Q: The target is a deazaflavin-dependent nitroreductase family protein from Mycobacteriaceae, with this sequence: MLLPEWLERAQIKYINPLMAPIARFLPSFATVTHYGRTSGTKYETTVNAFRKGNVVSIALIHGKTNWTKNVIAAGGADITLFGGRQIHVVNPRIVEQGQGDPALTRATRQVNKRAGVFVAEIAQ

The starting design is a 64-residue minibinder: MTLEDLLRAYRLHSRASRAFRRAKRAGDPAAADRFGDLMDDHEYVVYLAVADLFGYAPGIPLDQ

The predicted pose of the binder on its target:
Amino acid sequence: MLLPEWLERAQIKYINPLMAPIARFLPSFATVTHYGRTSGTKYETTVNAFRKGNVVSIALIHGKTNWTKNVIAAGGADITLFGGRQIHVVNPRIVEQGQGDPALTRATRQVNKRAGVFVAEIAQ
Amino acid sequence: MTLEDLLRAYRLHSRASRAFRRAKRAGDPAAADRFGDLMDDHEYVVYLAVADLFGYAPGIPLDQ
Repeated sequence: MLLPEWLERAQIKYINPLMAPIARFLPSFATVTHYGRTSGTKYETTVNAFRKGNVVSIALIHGKTNWTKNVIAAGGADITLFGGRQIHVVNPRIVEQGQGDPALTRATRQVNKRAGVFVAEIAQ
Repeated sequence: MTLEDLLRAYRLHSRASRAFRRAKRAGDPAAADRFGDLMDDHEYVVYLAVADLFGYAPGIPLDQ
């Protein structure tokens, strides 16, 4: 079945704002705090984050967006994980679609078949 | 995927999370690693279920 692009955008426009407040209570859902590269404006972006040891990996389901660019330029970010635990991550990098990487979790290895994965390390 | 799949994954994640915390407190790194992998599996199911049911994480086309 074809789904028109305008209908997909309308679903994102109306569904995502309704789901964002609820999603923070769902496993994998996390919030990245980042700042505009020029403006310095604070943003909070909901993502799907998966942790293995001291590594956090995030699905890039929309590709490289402003939050990924902001975090890479800053060299890190604060992330609020499922359950409210706040961490700071450093050494951000992107595993391109299909590349694989030893740092990925079982989940983000599956994601990586179809998308890039943002990877960073939890700061001490 | 169904709403039941989402709710099951949430419950299984909660159980795995408690087991992970117990293993950490007990100083059992092999068990902690095993339960951590289970948490990750259930987190992935939650991620897929929310995307499928609600369109919240759109944009990864199915291969068909």

A: Every structure and every effect on binding described here is computed, not measured.

Q: What comes of mutating the binder's glycine 55 to leucine and isoleucine 60 to aspartate? Both are in its loop, where Gly55 grazes target Ile15 and Ile60 has no lasting contact.

A: This variant ranks far lower than the start and cannot be placed reliably on the target. The loop may need glycine's flexibility or tolerate the charge poorly, but the two effects cannot be separated.

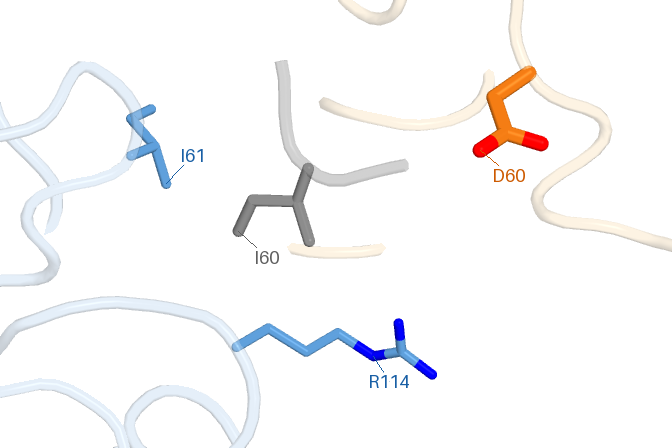
Isoleucine 60 to aspartate, overlaid on the starting pose near target Ile61 and Arg114, with the old side chain gray, the new one orange and target residues blue. Each close-up shows one of several predicted models, with close polar atoms joined by dashes; some don't hold up in repeat predictions, and the text doesn't count them.

Q: How about aspartate 40 to glutamate with valine 50 to alanine, in helix 2? Asp40 hydrogen-bonds to target Thr105 and the backbone of Arg106 and Ala107, while Val50 rests on target Phe29.

A: The pair ranks far lower. Glu40 keeps the Thr105 bond but loses those to the backbone. Ala50 still meets Phe29, yet binder Tyr56 loses target Asn16, Met19 and Ala23. Glutamate may be too long for its site, though either mutation could be responsible.

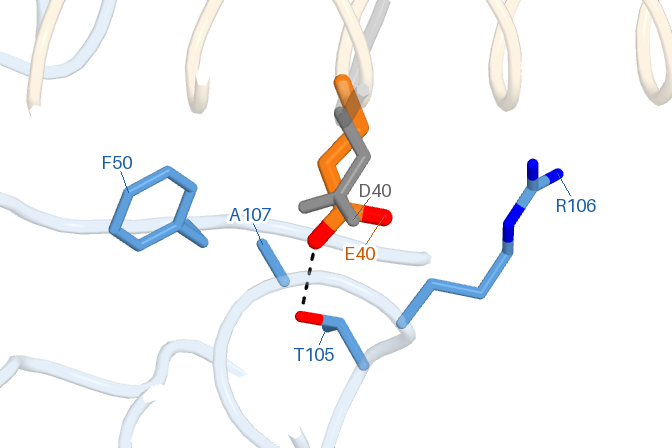
Aspartate 40 to glutamate, with target Phe50, Thr105, Arg106 and Ala107.

Q: And aspartate 37 to glutamate with proline 58 to histidine? Asp37, in helix 2, forms a salt bridge with target Arg106, and the loop's Pro58 brushes target Ile61 and His62.

A: That ranks far lower too, with no dependable pose, so the start remains the current lead. A longer acid might disturb the bridge, or losing proline might loosen the loop.

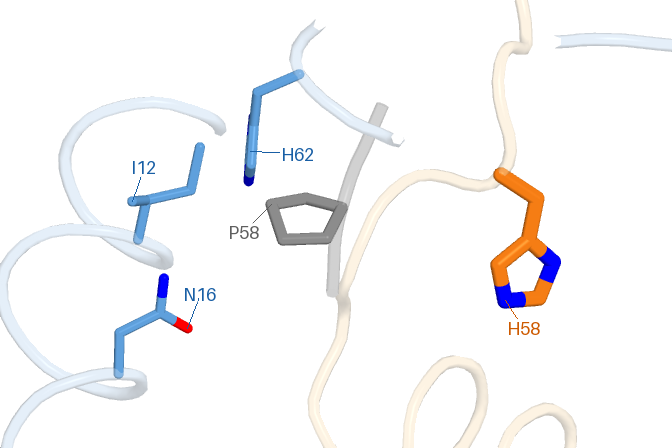
Proline 58 to histidine, overlaid on the starting pose near target Ile12, Asn16 and His62.

Q: The loop's Ala57 only just reaches target Ile61. What does alanine 57 to valine do?

A: It ranks higher and becomes the current lead. Val57 packs against target Ile61 and His62, and its backbone hydrogen-bonds to His62. The larger, branched side chain probably fills space that alanine leaves open and steadies the backbone.

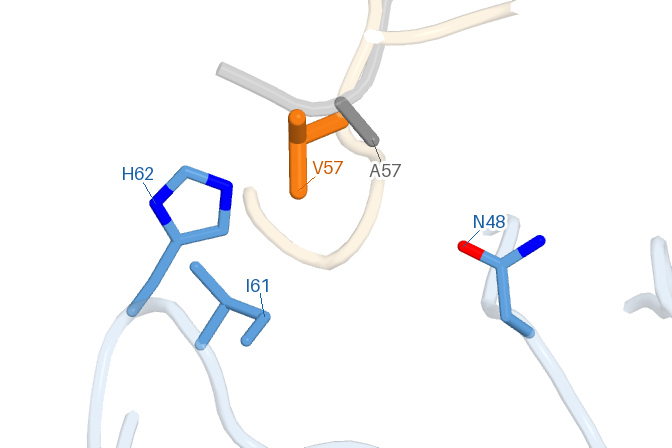
Alanine 57 to valine, with target Asn48, Ile61 and His62.

Q: Its neighbor Tyr56 lies against target Met19 and Phe29. How does tyrosine 56 to valine fare?

A: It ranks far lower than the current lead, and its position on the target is uncertain. Valine likely cannot span the hydrophobic surface that the aromatic ring covers.

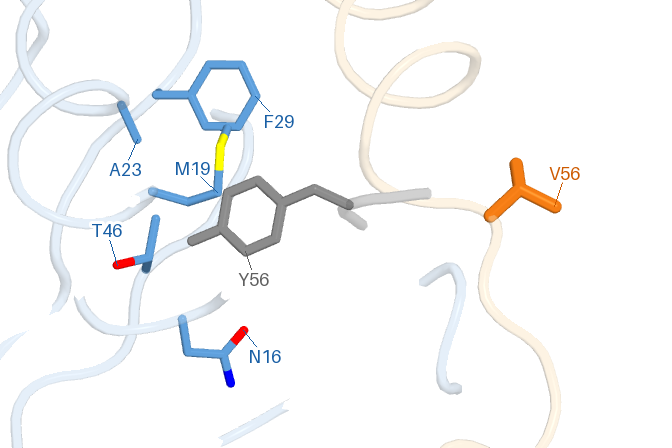
Tyrosine 56 to valine, overlaid on the lead's pose near target Asn16, Met19, Ala23 and Phe29.

Q: In the current lead, the loop's Ile60 leans on target His62. What about isoleucine 60 to glycine?

A: This one ranks higher and is carried forward with Val57. Gly60 only skims target Glu8, His62 and Thr65, but binder Pro61 now packs against His62 and Thr65, and binder Leu62 trades target Asn16 for Ile12. A small, flexible residue seems to let its neighbors settle onto the target.

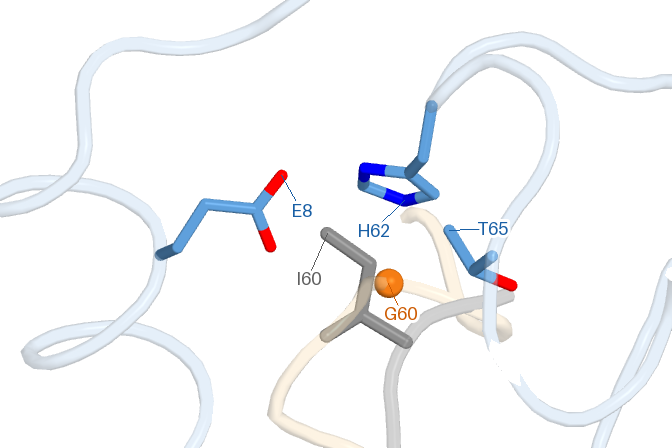
Isoleucine 60 to glycine, with target Glu8, His62 and Thr65.

Q: What if valine 50 to phenylalanine comes with glycine 59 to glutamate? Val50 contacts target Phe29, and the loop's Gly59 shares a backbone-to-backbone hydrogen bond with target Thr46.

A: The variant ranks far lower, and no clear complex emerges. Both mutations add bulk where the chains already meet, so crowding at either site is plausible.

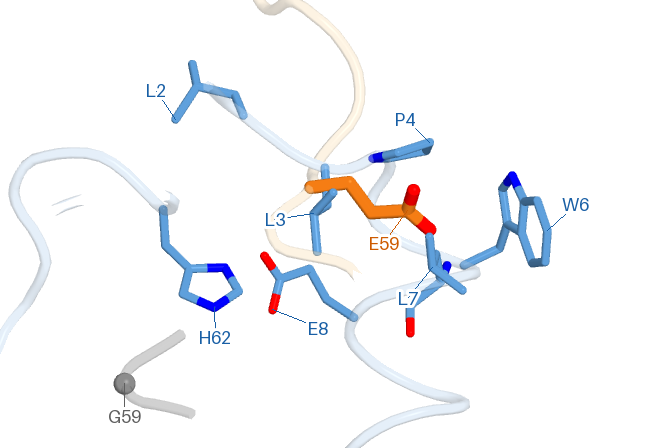
Glycine 59 to glutamate, overlaid on the lead's pose near target Trp6, Leu7, Glu8 and His62.

Q: And aspartate 40 to tyrosine alone, replacing the residue that hydrogen-bonds to target Thr105, Arg106 and Ala107?

A: It ranks far lower, without a trustworthy pose. A short carboxylate is well suited to accepting hydrogen bonds from backbone amides, and a bulky ring probably cannot reproduce that fit.

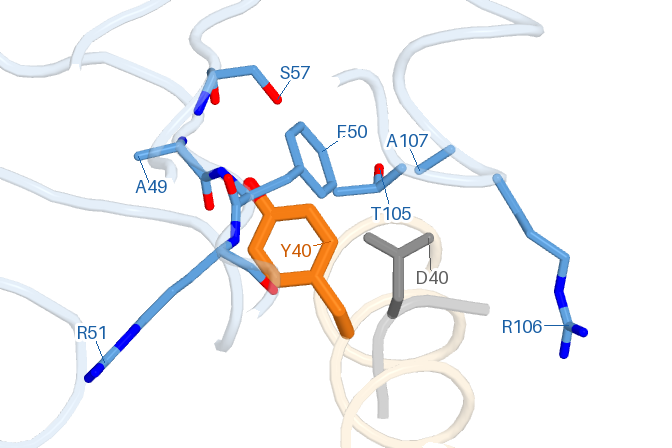
Aspartate 40 to tyrosine, overlaid on the lead's pose near target Phe50, Thr105, Arg106 and Ala107.

Q: What about serine 14 to arginine with leucine 62 to glutamine? Ser14, in helix 1, has no regular partner, while the loop's Leu62 touches target Ile12.

A: The ranking hardly moves, and neither is kept. Arg14 reaches target Phe82 and Gln62 still meets Ile12, but binder Pro61 and Gln64 lose target His62 and Tyr43, respectively. The gain and the losses may cancel.

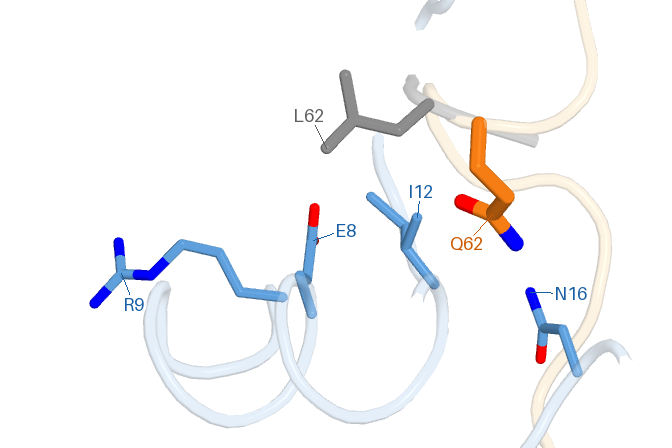
Leucine 62 to glutamine, with target Glu8, Arg9, Ile12 and Asn16.

Q: Tyr44, in helix 2, sits against target Ala107 and Gln110. How does tyrosine 44 to tryptophan compare?

A: It ranks lower. Trp44 retains both partners and adds target Val111, so the contacts do not explain the drop. The larger ring may fit awkwardly despite touching more.

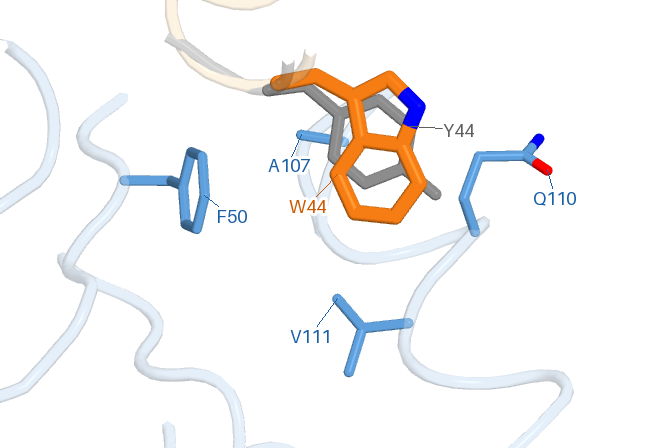
Tyrosine 44 to tryptophan, with target Phe50, Ala107, Gln110 and Val111.

Q: In the same helix, what of glycine 36 to glutamate with tyrosine 47 to methionine? Gly36 makes no consistent contact, and Tyr47 packs against target Asn48, Phe50 and Ile61.

A: Together they rank higher, and both join the current lead. Glu36 lies along target Lys52 and hydrogen-bonds to the backbone of target Gly53. Met47 keeps Asn48 and Phe50 but gives up Ile61. Elsewhere, binder Asp33 gains a salt bridge to Lys52, and binder Tyr10 reaches target Leu26. An acid plausibly suits the nearby lysine, and flexible methionine may fit more easily than a ring, but neither can be credited alone.

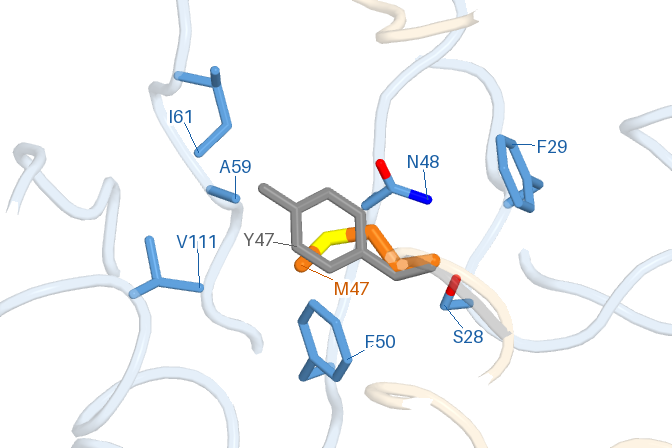
Tyrosine 47 to methionine, with target Phe29, Asn48, Phe50 and Ile61.

Q: With Met47 now against target Asn48 and Phe50, what does methionine 47 to arginine do?

A: The variant ranks far lower and finds no convincing placement. Methionine and tyrosine are both uncharged, so the likely cost is burying a charge beside Phe50.

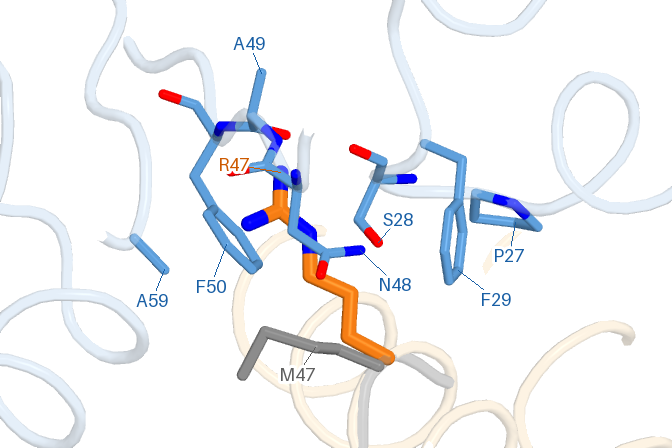
Methionine 47 to arginine, overlaid on the lead's pose near target Phe29, Asn48 and Phe50.

Q: How about tyrosine 44 to asparagine with valine 57 to methionine? Tyr44 covers target Ala107 and Gln110, and Val57 engages target Ile61 and His62.

A: They rank far lower, leaving the binding mode unresolved. Asparagine offers less packing surface and methionine may be too long for the loop site, so either could be at fault.

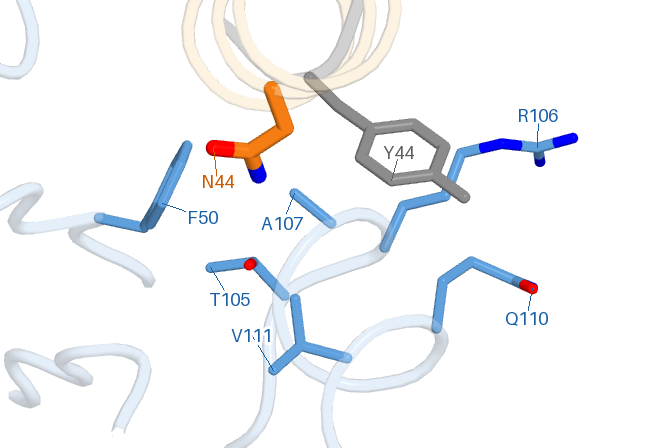
Tyrosine 44 to asparagine, with target Phe50, Ala107, Gln110 and Val111.

Q: And aspartate 33 to asparagine with leucine 62 to isoleucine? Asp33, in helix 2, pairs with target Lys52, while Leu62 contacts target Ile12.

A: This ranks about level with the current lead, which stays. Asn33 replaces the salt bridge with a hydrogen bond, and Ile62 moves to target Tyr43. The backbone of binder Gly59 gains a bond to target Thr65, while binder Tyr10 loses target Leu26. Both positions appear to tolerate similar side chains.

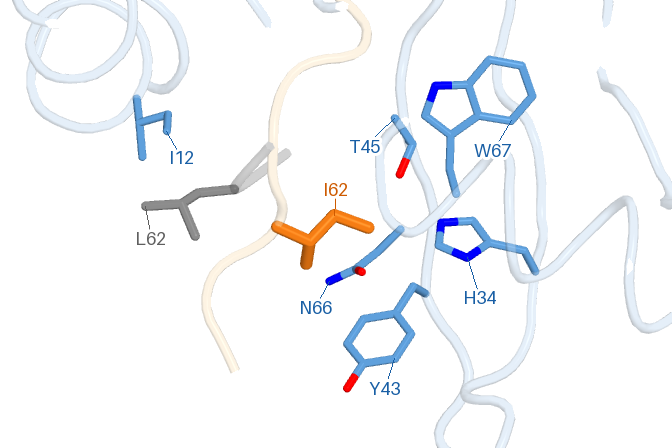
Leucine 62 to isoleucine, with target Ile12, His34, Tyr43 and Thr45.

Q: What about aspartate 33 to glutamate, at that same salt bridge to target Lys52?

A: The rank is essentially unchanged, so Asp33 stays. Glu33 preserves the bridge and adds packing against the lysine, which is perhaps flexible enough to meet either acid.

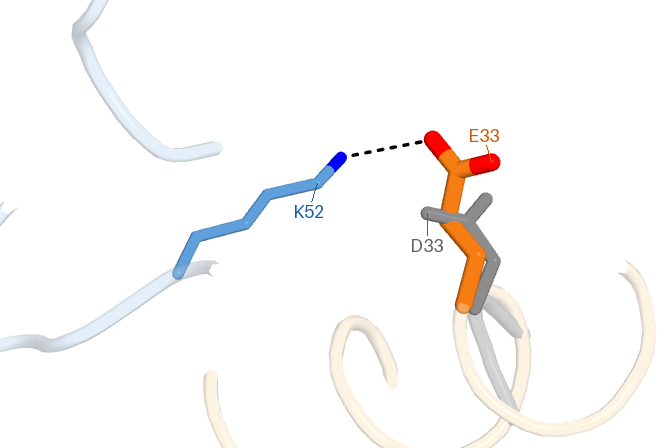
Aspartate 33 to glutamate, with target Lys52.

Q: Asp41, in helix 2, forms a salt bridge with target Arg106. What follows from aspartate 41 to arginine?

A: It ranks about the same and is not adopted. Arg41 packs against Arg106 despite their like charges. Binder Asp33 and Asp37 lose their bridges to target Lys52, and Asp37 also stops packing against Arg106. These contacts do not account for the tie, though such salt bridges may contribute little.

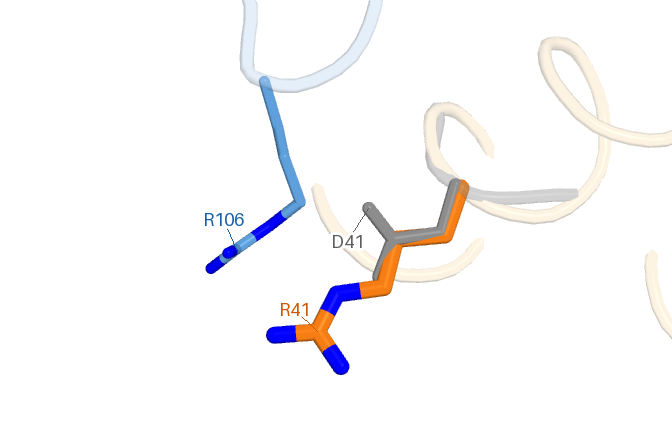
Aspartate 41 to arginine, with target Arg106.

Q: And valine 45 to alanine, at a helix 2 position with no persistent target contact?

A: It ranks alongside the current lead, which keeps Val45. Ala45 does not engage the target either, which probably explains the tolerance.

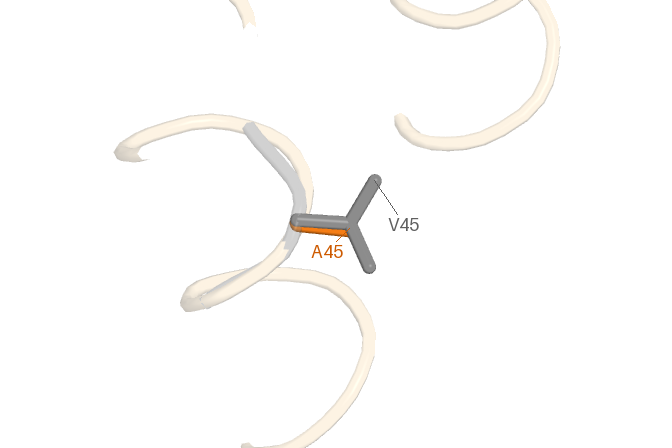
Valine 45 to alanine, with no target residue near enough to draw.

Q: The loop's Pro61 rests against target Glu8, His62 and Thr65. How does proline 61 to lysine do?

A: There is little change in rank, and Pro61 stays. Lys61 only brushes target Ile12 and Thr65, and binder Tyr10 loses target Leu26. Proline's packing thus seems dispensable, and may not be why Gly60 helps.

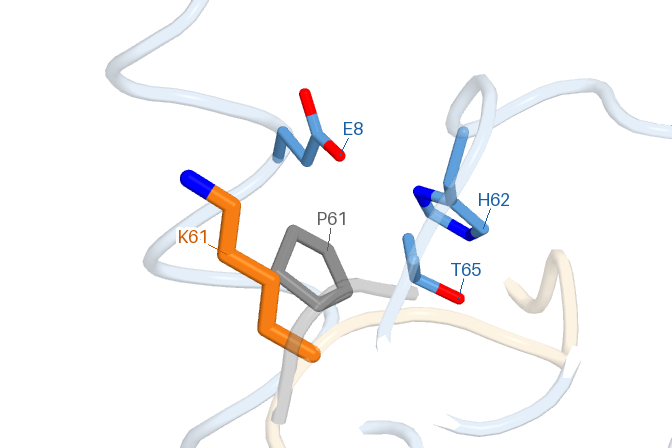
Proline 61 to lysine, with target Glu8, His62 and Thr65.

Q: What about aspartate 40 to serine with methionine 47 to valine? Asp40 bonds to target Thr105, Arg106 and Ala107, and Met47 meets target Asn48 and Phe50.

A: The pair ranks far lower. Ser40 loses the hydrogen bonds and merely grazes target Phe50, Arg51, Thr105 and Ala107, while Val47 keeps only Asn48. Both side chains may be too short, though their shares of the loss are unknown.

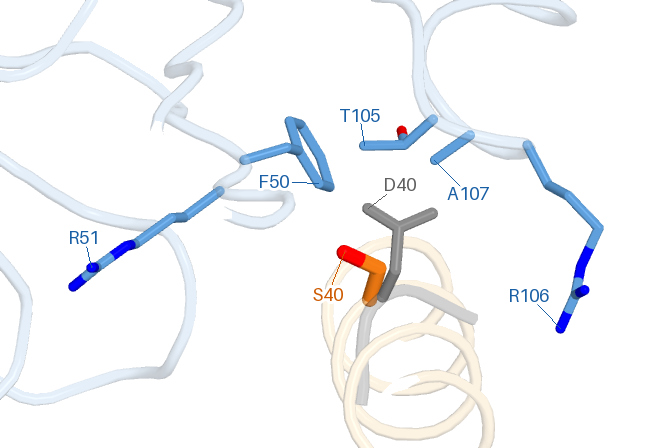
Aspartate 40 to serine, with target Phe50, Arg51, Thr105, Arg106 and Ala107.

Q: Which design comes out best overall?

A: The current lead, which carries glycine 36 to glutamate, tyrosine 47 to methionine, alanine 57 to valine and isoleucine 60 to glycine. It ranks far higher than the start, and its interface is predicted with confidence. Its sequence is: MTLEDLLRAYRLHSRASRAFRRAKRAGDPAAADRFEDLMDDHEYVVMLAVADLFGYVPGGPLDQ

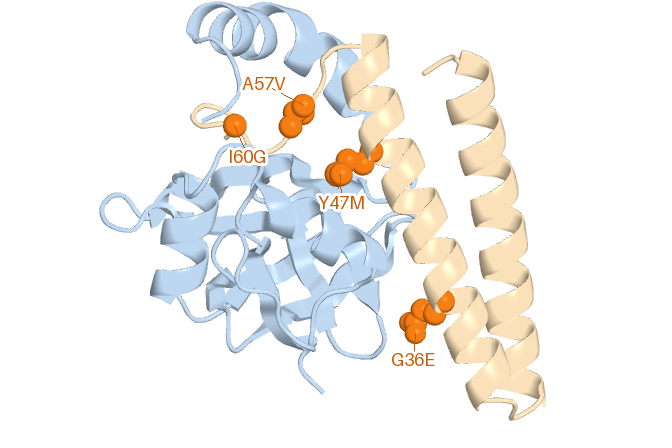
The whole final complex, with the target pale blue, the binder pale orange and the side chains that differ from the start as orange spheres.

Q: So what does this target want from a binder?

A: The predictions favor an interface carried mainly by helix 2 and the following loop. On the helix, they favor aspartate at 40 for hydrogen bonds to target Thr105 through Ala107, since every variant replacing it ranks far lower. They prefer tyrosine at 44, against target Ala107 and Gln110, and the combination of uncharged methionine at 47, beside target Phe50, with glutamate at 36, beside target Lys52.

In the loop, they favor an aromatic ring at 56 over target Met19 and Phe29, compact valine at 57 against target Ile61 and His62, and glycine at 60. Binder Asp37, Val50, Gly55, Pro58 and Gly59 are safest left alone, though that evidence comes only from paired mutations. Binder positions 14, 33, 41, 45, 61 and 62 accept the substitutions tried without clear gain.

The predictions argue against a positive charge at 47, a small side chain at 56, tryptophan at 44 and a bulky ring at 40. They favor side chains sized to their sites over ones that simply add contacts.